Redesigning an antibody Fv against thioredoxin

The surface covered by this antibody Fv lay on a thioredoxin from Gammaproteobacteria. It took in the active-site region, a short helix, the loop following that helix and an adjacent strand.

Target sequence: MTNQVIKLNDQNFESLNKKDAKLVVRLWAEWCAPCQMMSPIYEQVADNLADENIIMGELNIDDFPSVAAKLAVRSIPTVVVFKNGKEINRSVGMMPAPELQALILKD

Starting heavy-chain (HC) and light-chain (LC) variable domains: VH: EVQLVQSGAEVKKPGSSVKVSCKASGYTSTFVYMHWVRQAPGQGLEWIGEILTAVDKTNYNQKFKDRATLTVDKSTSTAYMELSSLRSEDTAVYYCARQGLGGGPGTGSGIWGQGTLVTVSS VL: DIQMTQSPSSVSASVGDRVTITCKASQGINNELAWYQQKPGKSPKLLIYAASSLQSGVPSRFSDSGSGTDFTLTISSLQPEDFATYFCQQFYGTSVTFGGGTKVEIK

This is the structural model for those sequences.
């Protein structure tokens, strides 16, 4: 099974956050060079976690600023991990795949 | 390149209001915090508040919440700070400062206006 | 509110000296801290953003370190143009707080 990175918006963020799965959100923008460098790392981690009950998403902060504001984002890239509709982990900045995978799997 | 140009110095009487403008040029990102910060003569920096320009969400320093109003006119890329019920201790240089979501080129983080001296005298 | 305690309030130093300035936050701020330089009559100038990103055009003699609540700005070899006042700024969450400033003076 391929675990595709889902493009989040203001509607599907809310509905996906209600599912019985972890929701991982990468916040990014087109002008953010570290965000662009992180994209292949994030996709690799999504593939690595394809058999896990984990939804991997990304949110463009320029397209959906209200969602980014709700998450109190002040720096990008940022990865936020949700479980049962609640934020359980967050990390700011670029990170290698093993660290990102550990962040996502931590409870 | 992002630049912030503020309106000119003002002399005000106690009890009046002042509205300082801050015009941005070169701005392309919609997710930007515009901060307002003042510095009284010989003093440190004091945060007044911020406005998240994409959604007009404001956060204020509690000290200023009842007297300060932050707004943005998106059509002119101009931010405004209005301070009411002025008193002599409000004499300061008022700065606008832009915070983008990163420190890289083109984000405009760490860009400050030139400052606007507001003098409140009886 | 998150208080930022900056020390020392001033330092007398000679060209070539190593200068160390500290900021302590009253709570964890997730490396959401910036360092500024201000010269008399001028606006502050950003040196370091998000506790590790040196601004373009800022000399490599400026560096920071620290995490959690304790942060340090280091000037490895003081130059004549570095005599100024330095401020830290936290931007964690929905508030902003500046440190009290450190004036670096010629000895």
């Amino acid at each position: 099974m391929t675990n595709q990175v889902i493009k989040l918006n203001d509607q599907n963020f809310e509905s996906l956050n209600k599912k019985d799965a972890k929701l991982v959100v990468r916040l990014w923008a087109e002008w953010c060079a570290p965000c662009q460098m992180m994209s292949p790392i994030y996709e690799q981690v999504a593939d690595n976690l394809a058999d896990e009950n984990i939804i991997m998403g990304e949110l463009n902060i320029d397209d959906f600023p209200s969602v980014a504001a709700k998450l109190a984002v002040r720096s990008i890239p940022t990865v936020v991990v949700f479980k049962n509709g609640k934020e359980i982990n967050r990390s700011v900045g670029m990170m290698p795949a093993p660290e990102l995978q550990a962040l996502i799997l931590k409870d | 390149e992002v630049q912030l140009v503020q309106s000119g110095a003002e002399v005000k009487k106690p009890g009046s209001s002042v509205k300082v403008s801050c015009k941005a040029s070169g701005y392309t990102s919609t997710f930007v915090y515009m901060h307002w910060v003042r510095q009284a003569p010989g003093q440190g920096l004091e945060w007044i508040g911020e406005i998240l320009t994409a959604v007009d969400k404001t956060n204020y320093n509690q000290k200023f919440k009842d007297r300060a109003t932050l707004t943005v006119d998106k059509s002119t890329s101009t931010a405004y700070m209005e301070l009411s019920s002025l008193r002599s201790e409000d004499t300061a240089v008022y700065y606008c400062a832009r915070q983008g979501l990163g420190g890289g080129p083109g984000t405009g983080s760490g860009i400050w206006g030139q400052g606007t001296l507001v003098t409140v005298s009886s | 509110d998150i208080q930022m305690t900056q020390s020392p309030s001033s330092v007398s130093a000679s060209v070539g000296d190593r200068v160390t300035i500290t900021c302590k936050a009253s709570q964890g701020i997730n490396n959401e801290l910036a360092w500024y330089q201000q010269k008399p009559g001028k606006s502050p100038k950003l040196l370091i953003y998000a506790a590790s990103s040196l601004q373009s055009g800022v000399p490599s003699r400026f560096s920071d370190s620290g995490s959690g609540t304790d942060f340090t700005l280091t000037i490895s070899s003081l130059q004549p143009e570095d005599f100024a006042t330095y401020f830290c700024q936290q931007f964690y969450g929905t508030s902003v707080t500046f440190g009290g400033g450190t004036k670096v003076e010629i000895k």

Nothing was measured: the structures were predicted, and each effect on binding was judged from a model's rating of the interface. Binder residues carry the prefix HC or LC, and unprefixed residues belong to thioredoxin. Numbering is sequential along each chain. Each variant was compared with the template, the best design up to that point.

The starting design could not be placed reliably on the target, so its contacts were unknown. The first variant, HC F31Y/E50P with LC E32L, reduced predicted binding. Its placement was also uncertain, leaving the loss unexplained.

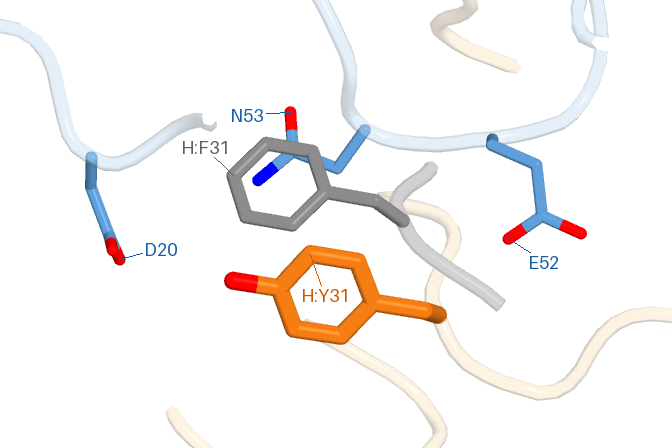
HC F31Y is shown with target D20, E52 and N53, the old binder overlaid on the new pose (old side chain gray, new orange, target residues blue). Dashes in these pictures mark polar contacts in a single prediction; the discussion ignores those that don't recur across predictions.

HC S29R put a long, positive side chain in CDR-H1. It was predicted to be neutral and was not kept; the binding mode remained unresolved.

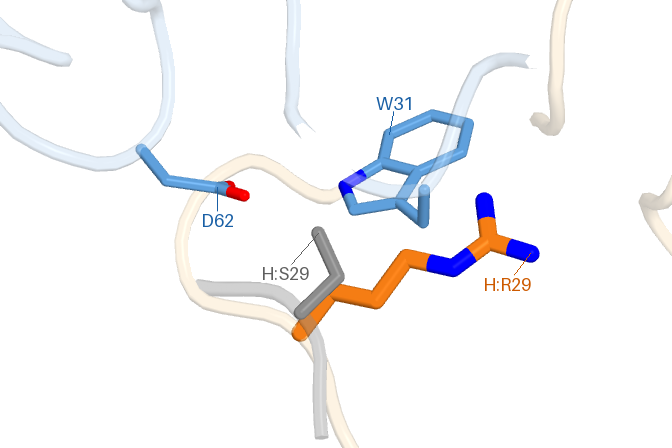
HC S29R is shown with target W31 and D62.

HC V55H exchanged a small hydrophobic group in CDR-H2 for a polar ring. This variant was inferior by the score, with no dependable structure to suggest why.

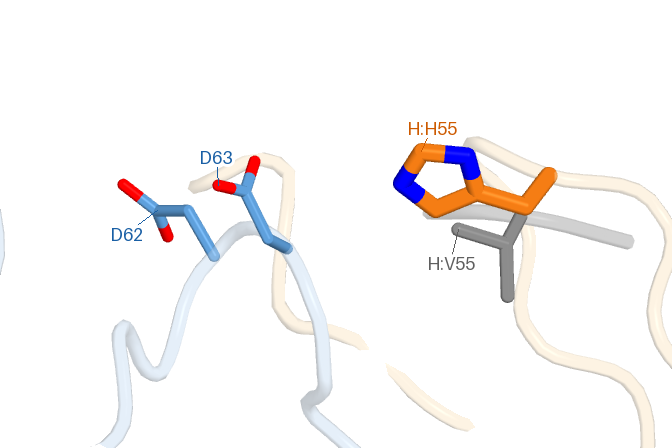
HC V55H is shown in overlay with target D62 and D63.

HC F31R with LC Y49S removed aromatic rings from CDR-H1 and the LC framework. Predicted binding was reduced, and the contacts stayed undefined.

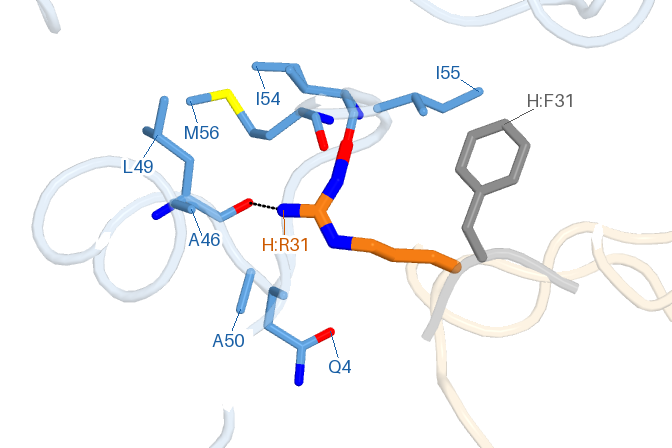
HC F31R is shown in overlay with target A46, L49 and I54.

HC Y33L/V55L placed leucines in CDR-H1 and CDR-H2. The pair was predicted to be deleterious, again without a trustworthy pose.

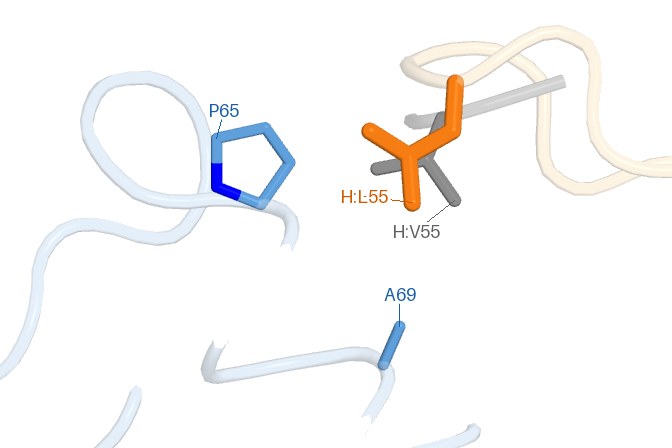
HC V55L is shown in overlay with target P65 and A69.

HC L101T with LC T94E made both CDR3 loops more polar. Predicted binding was essentially unchanged and the orientation still unsettled, so the template stood.

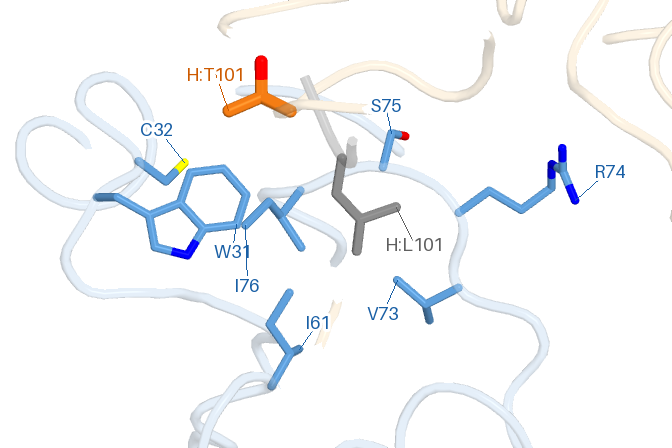
HC L101T is shown with target W31, R74 and I76.

HC T30H/E50Q added a ring to CDR-H1 and removed a charge from CDR-H2. It scored below the template and offered no interpretable contacts.

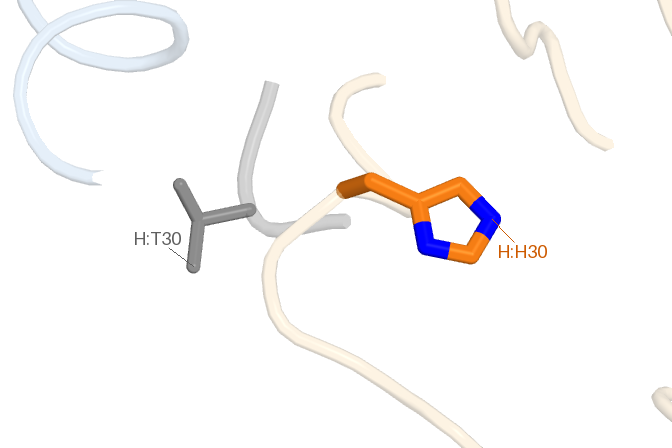
HC T30H is shown in overlay, with no target residue near enough to draw.

HC G102E gave an acidic side chain to the glycine-rich CDR-H3. Predicted binding improved, and the variant became the template. The Fv now took a definite position, with HC E102 resting against W31. Glutamate's methylene groups may have supplied a surface for the indole ring, while losing a glycine may have steadied the loop.

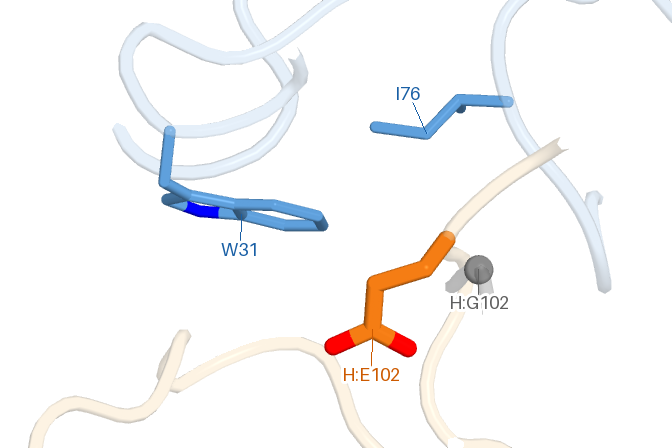
HC G102E is shown with target W31 and I76.

HC F31E/Q99A/G103K came next. In the template, HC F31 lay against I61, P65, A68 and V73, HC Q99 hydrogen-bonded to R74, and HC G103 grazed S75. Predicted binding was greatly reduced, and the defined pose was lost. A charge in that hydrophobic patch was a plausible cause, although the replacements were not separated.

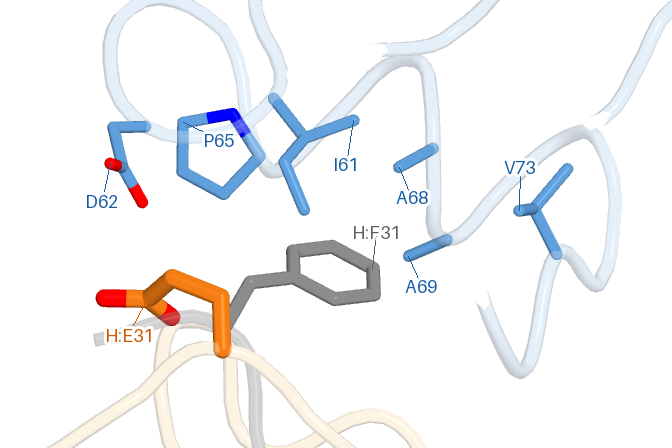
HC F31E is shown with target I61, P65, A68 and V73.

HC S29R/G100P altered two marginal contacts, the serine's with W31 and D62 and the glycine's with R74. Superior by the score, it was carried forward. HC R29 packed against W31, and the HC P100 backbone hydrogen-bonded to S75. Elsewhere, LC N31 gained a hydrogen bond to the V92 backbone, while HC F31 and HC Y33 lost contacts with V73. Proline may have stiffened the loop favorably. HC S29R alone had been neutral, but on another template, so the credit could not be assigned.

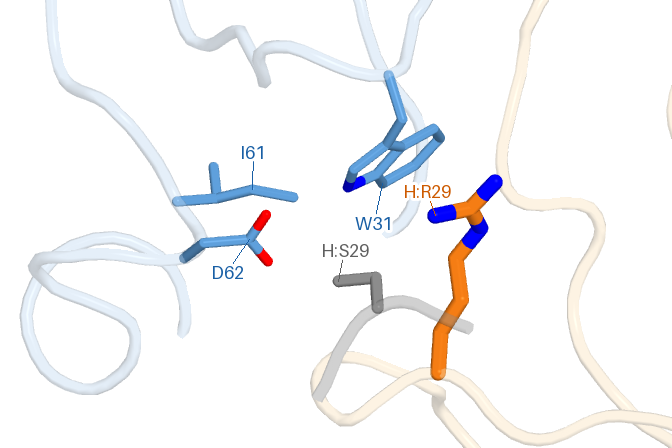
HC S29R is shown with target W31, I61 and D62.

HC P100D/G103E replaced that proline, bonded to S75, and a glycine with no lasting contact. The combination was predicted to be deleterious. HC D100 lacked the S75 bond and only brushed R74, while HC E103 scarcely reached P34 and I76. Although HC Y33 regained V73, the loop had probably traded rigidity for two poorly paired charges.

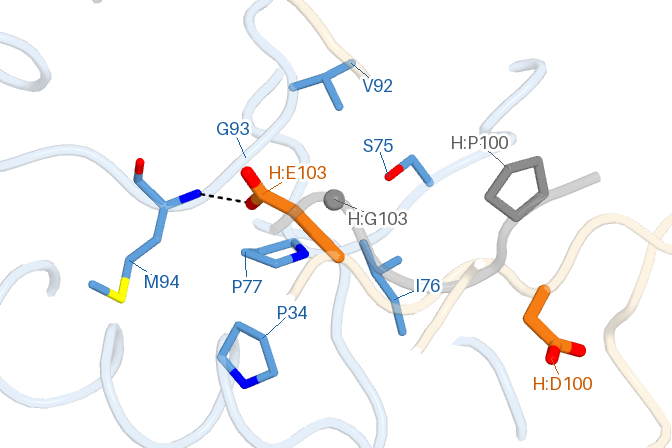
HC P100D/G103E is shown with target P34, S75 and I76.

In HC T30V/F31Y/G103A, only the phenylalanine had held steady contacts, with I61, P65 and A68. Predicted binding improved, and all three replacements entered the template. HC Y31 kept those contacts, added A69 and V73, and hydrogen-bonded to the backbones of A68 and V73. HC V30 lay against D62 and P65, and both new CDR-H1 residues bonded through their backbones to D62. HC A103 formed a main-chain hydrogen bond with I76, though LC Y92 lost touch with R90. Tyrosine seemed suited to a nonpolar patch edged by backbone groups, but any of the three could have contributed.

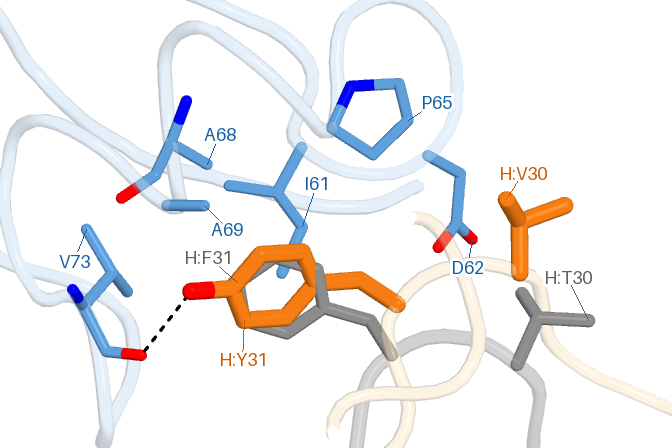
HC T30V/F31Y is shown with target D62, P65, A68 and V73.

HC R29Y/Q99E/E102N changed the arginine on W31, the glutamine hydrogen-bonded to R74, and the glutamate covering W31, C32 and P34. The result was far inferior by the score. HC Y29 still met W31, HC E99 formed a salt bridge with R74, and HC N102 made a main-chain bond with I76. However, the Fv shifted, breaking hydrogen bonds from HC L101 to I76, LC Y49 to S75 and LC G93 to R74. The new salt bridge apparently could not offset these losses and the missing active-site packing.

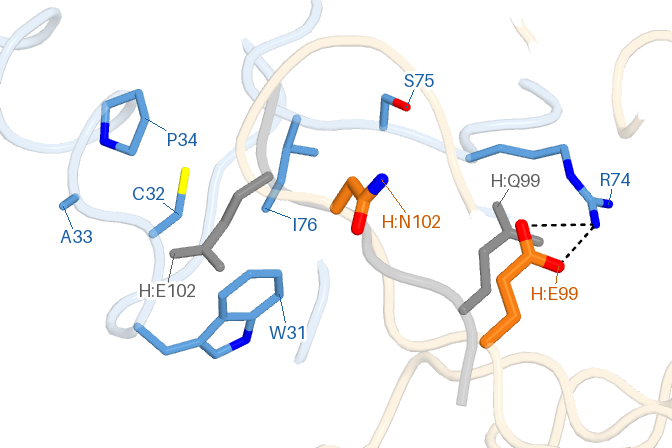
HC Q99E/E102N is shown with target W31, P34, R74 and I76.

HC R29W/L52V/G104V involved residues that respectively touched W31, rested on A69 and skimmed P34. It was predicted to be strongly deleterious, and no reliable pose remained. Added bulk or a shortened reach toward A69 might have been responsible.

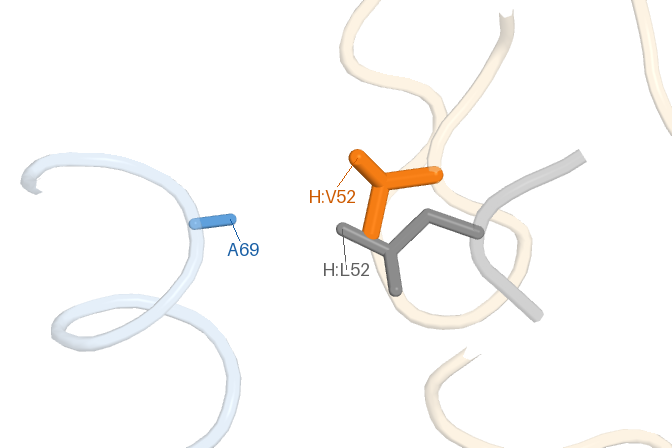
HC L52V is shown with target A69.

HC P105M replaced a CDR-H3 proline that made no consistent target contact. Predicted binding was reduced. Methionine made none either, so contacts did not explain the result; the proline may have supported the loop's shape.

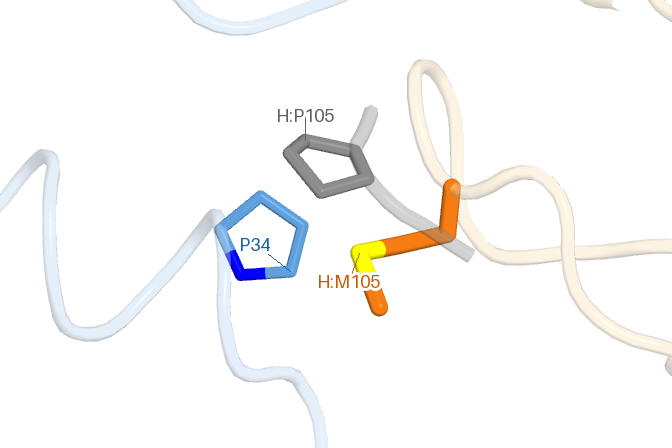
HC P105M is shown with target P34.

HC R29S/Y31E removed the arginine beside W31 and the tyrosine on the patch around A68. Predicted binding fell sharply, and the placement became uncertain. Both variants with HC E31 had now lost their pose, suggesting that the patch disfavored a carboxylate, though neither isolated it.

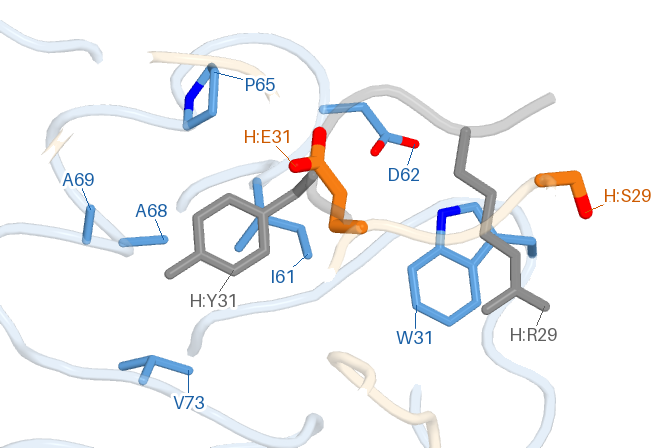
HC R29S/Y31E is shown with target W31, I61, A68 and V73.

HC V55I/L101T changed a valine touching S66 and a leucine that contacted W31 and R74 and shared a main-chain bond with I76. The pair was predicted to be beneficial and was adopted. HC I55 lay against P65, HC T101 kept W31 and the I76 bond but released R74, and LC Y92 regained R90. Better helix packing or less crowding near R74 may have helped; neither replacement was tested alone.

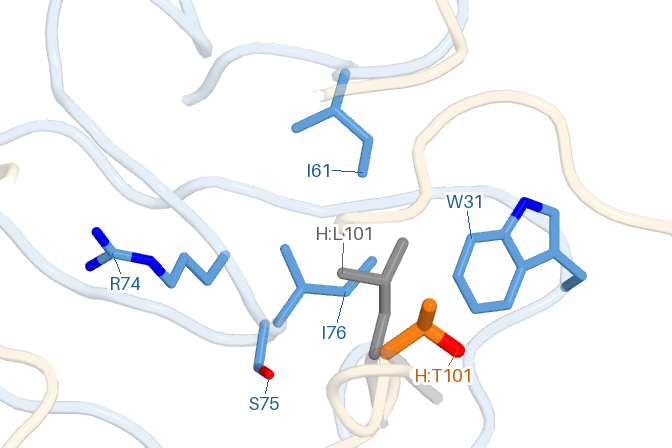
HC L101T is shown with target W31, R74 and I76.

LC V96H enlarged a CDR-L3 residue in glancing contact with R74. It was inferior by the score. Histidine engaged R74 no better, and although HC A54 gained contact with P65, hydrogen bonds were lost from HC P100 to S75, LC N30 to R90 and LC N31 to S91. The larger ring may have displaced neighboring loops.

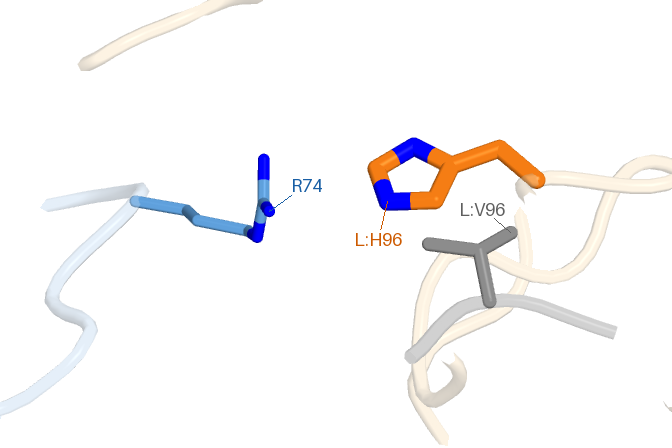
LC V96H is shown with target R74.

The best design overall therefore carried HC S29R/T30V/F31Y/V55I/G100P/L101T/G102E/G103A and the original LC. It had a confidently modelled interface and far better predicted binding than the start.

Final sequences: VH: EVQLVQSGAEVKKPGSSVKVSCKASGYTRVYVYMHWVRQAPGQGLEWIGEILTAIDKTNYNQKFKDRATLTVDKSTSTAYMELSSLRSEDTAVYYCARQPTEAGPGTGSGIWGQGTLVTVSS VL: DIQMTQSPSSVSASVGDRVTITCKASQGINNELAWYQQKPGKSPKLLIYAASSLQSGVPSRFSDSGSGTDFTLTISSLQPEDFATYFCQQFYGTSVTFGGGTKVEIK

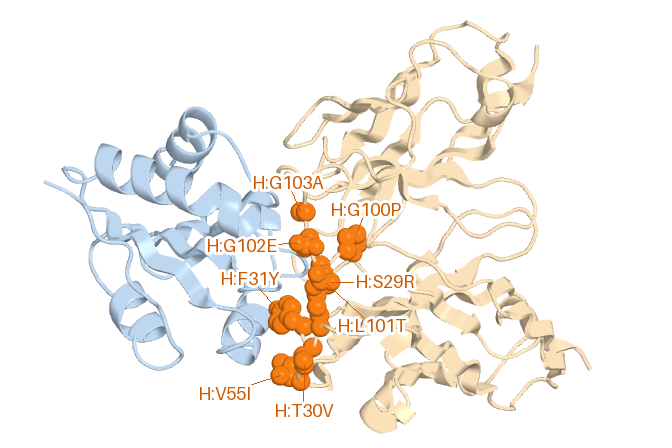
The final complex is shown with thioredoxin pale blue, the Fv pale orange and the side chains that differ from the start as orange spheres.

Taken together, the predictions favored an aromatic residue at HC 31, with tyrosine covering I61, P65 and A68 and bonding to nearby backbone, flanked by aliphatic HC L52 and HC I55. Around W31 they favored HC E102, the only replacement beneficial on its own, accompanied by HC R29 and HC T101. Compact HC P100, HC T101 and HC A103 presented backbone to S75 and I76. Each of two target arginines had an acidic and an aromatic partner: HC E50 and HC Y33 for R74, and LC E32 and LC Y92 for R90. LC N30, LC N31 and LC Y49 added hydrogen bonds. Variants with a charge at HC 31, acids at both HC 100 and HC 103, methionine at HC 105 or histidine at LC 96 were disfavored, as was gaining a salt bridge at the expense of the surrounding hydrogen bonds.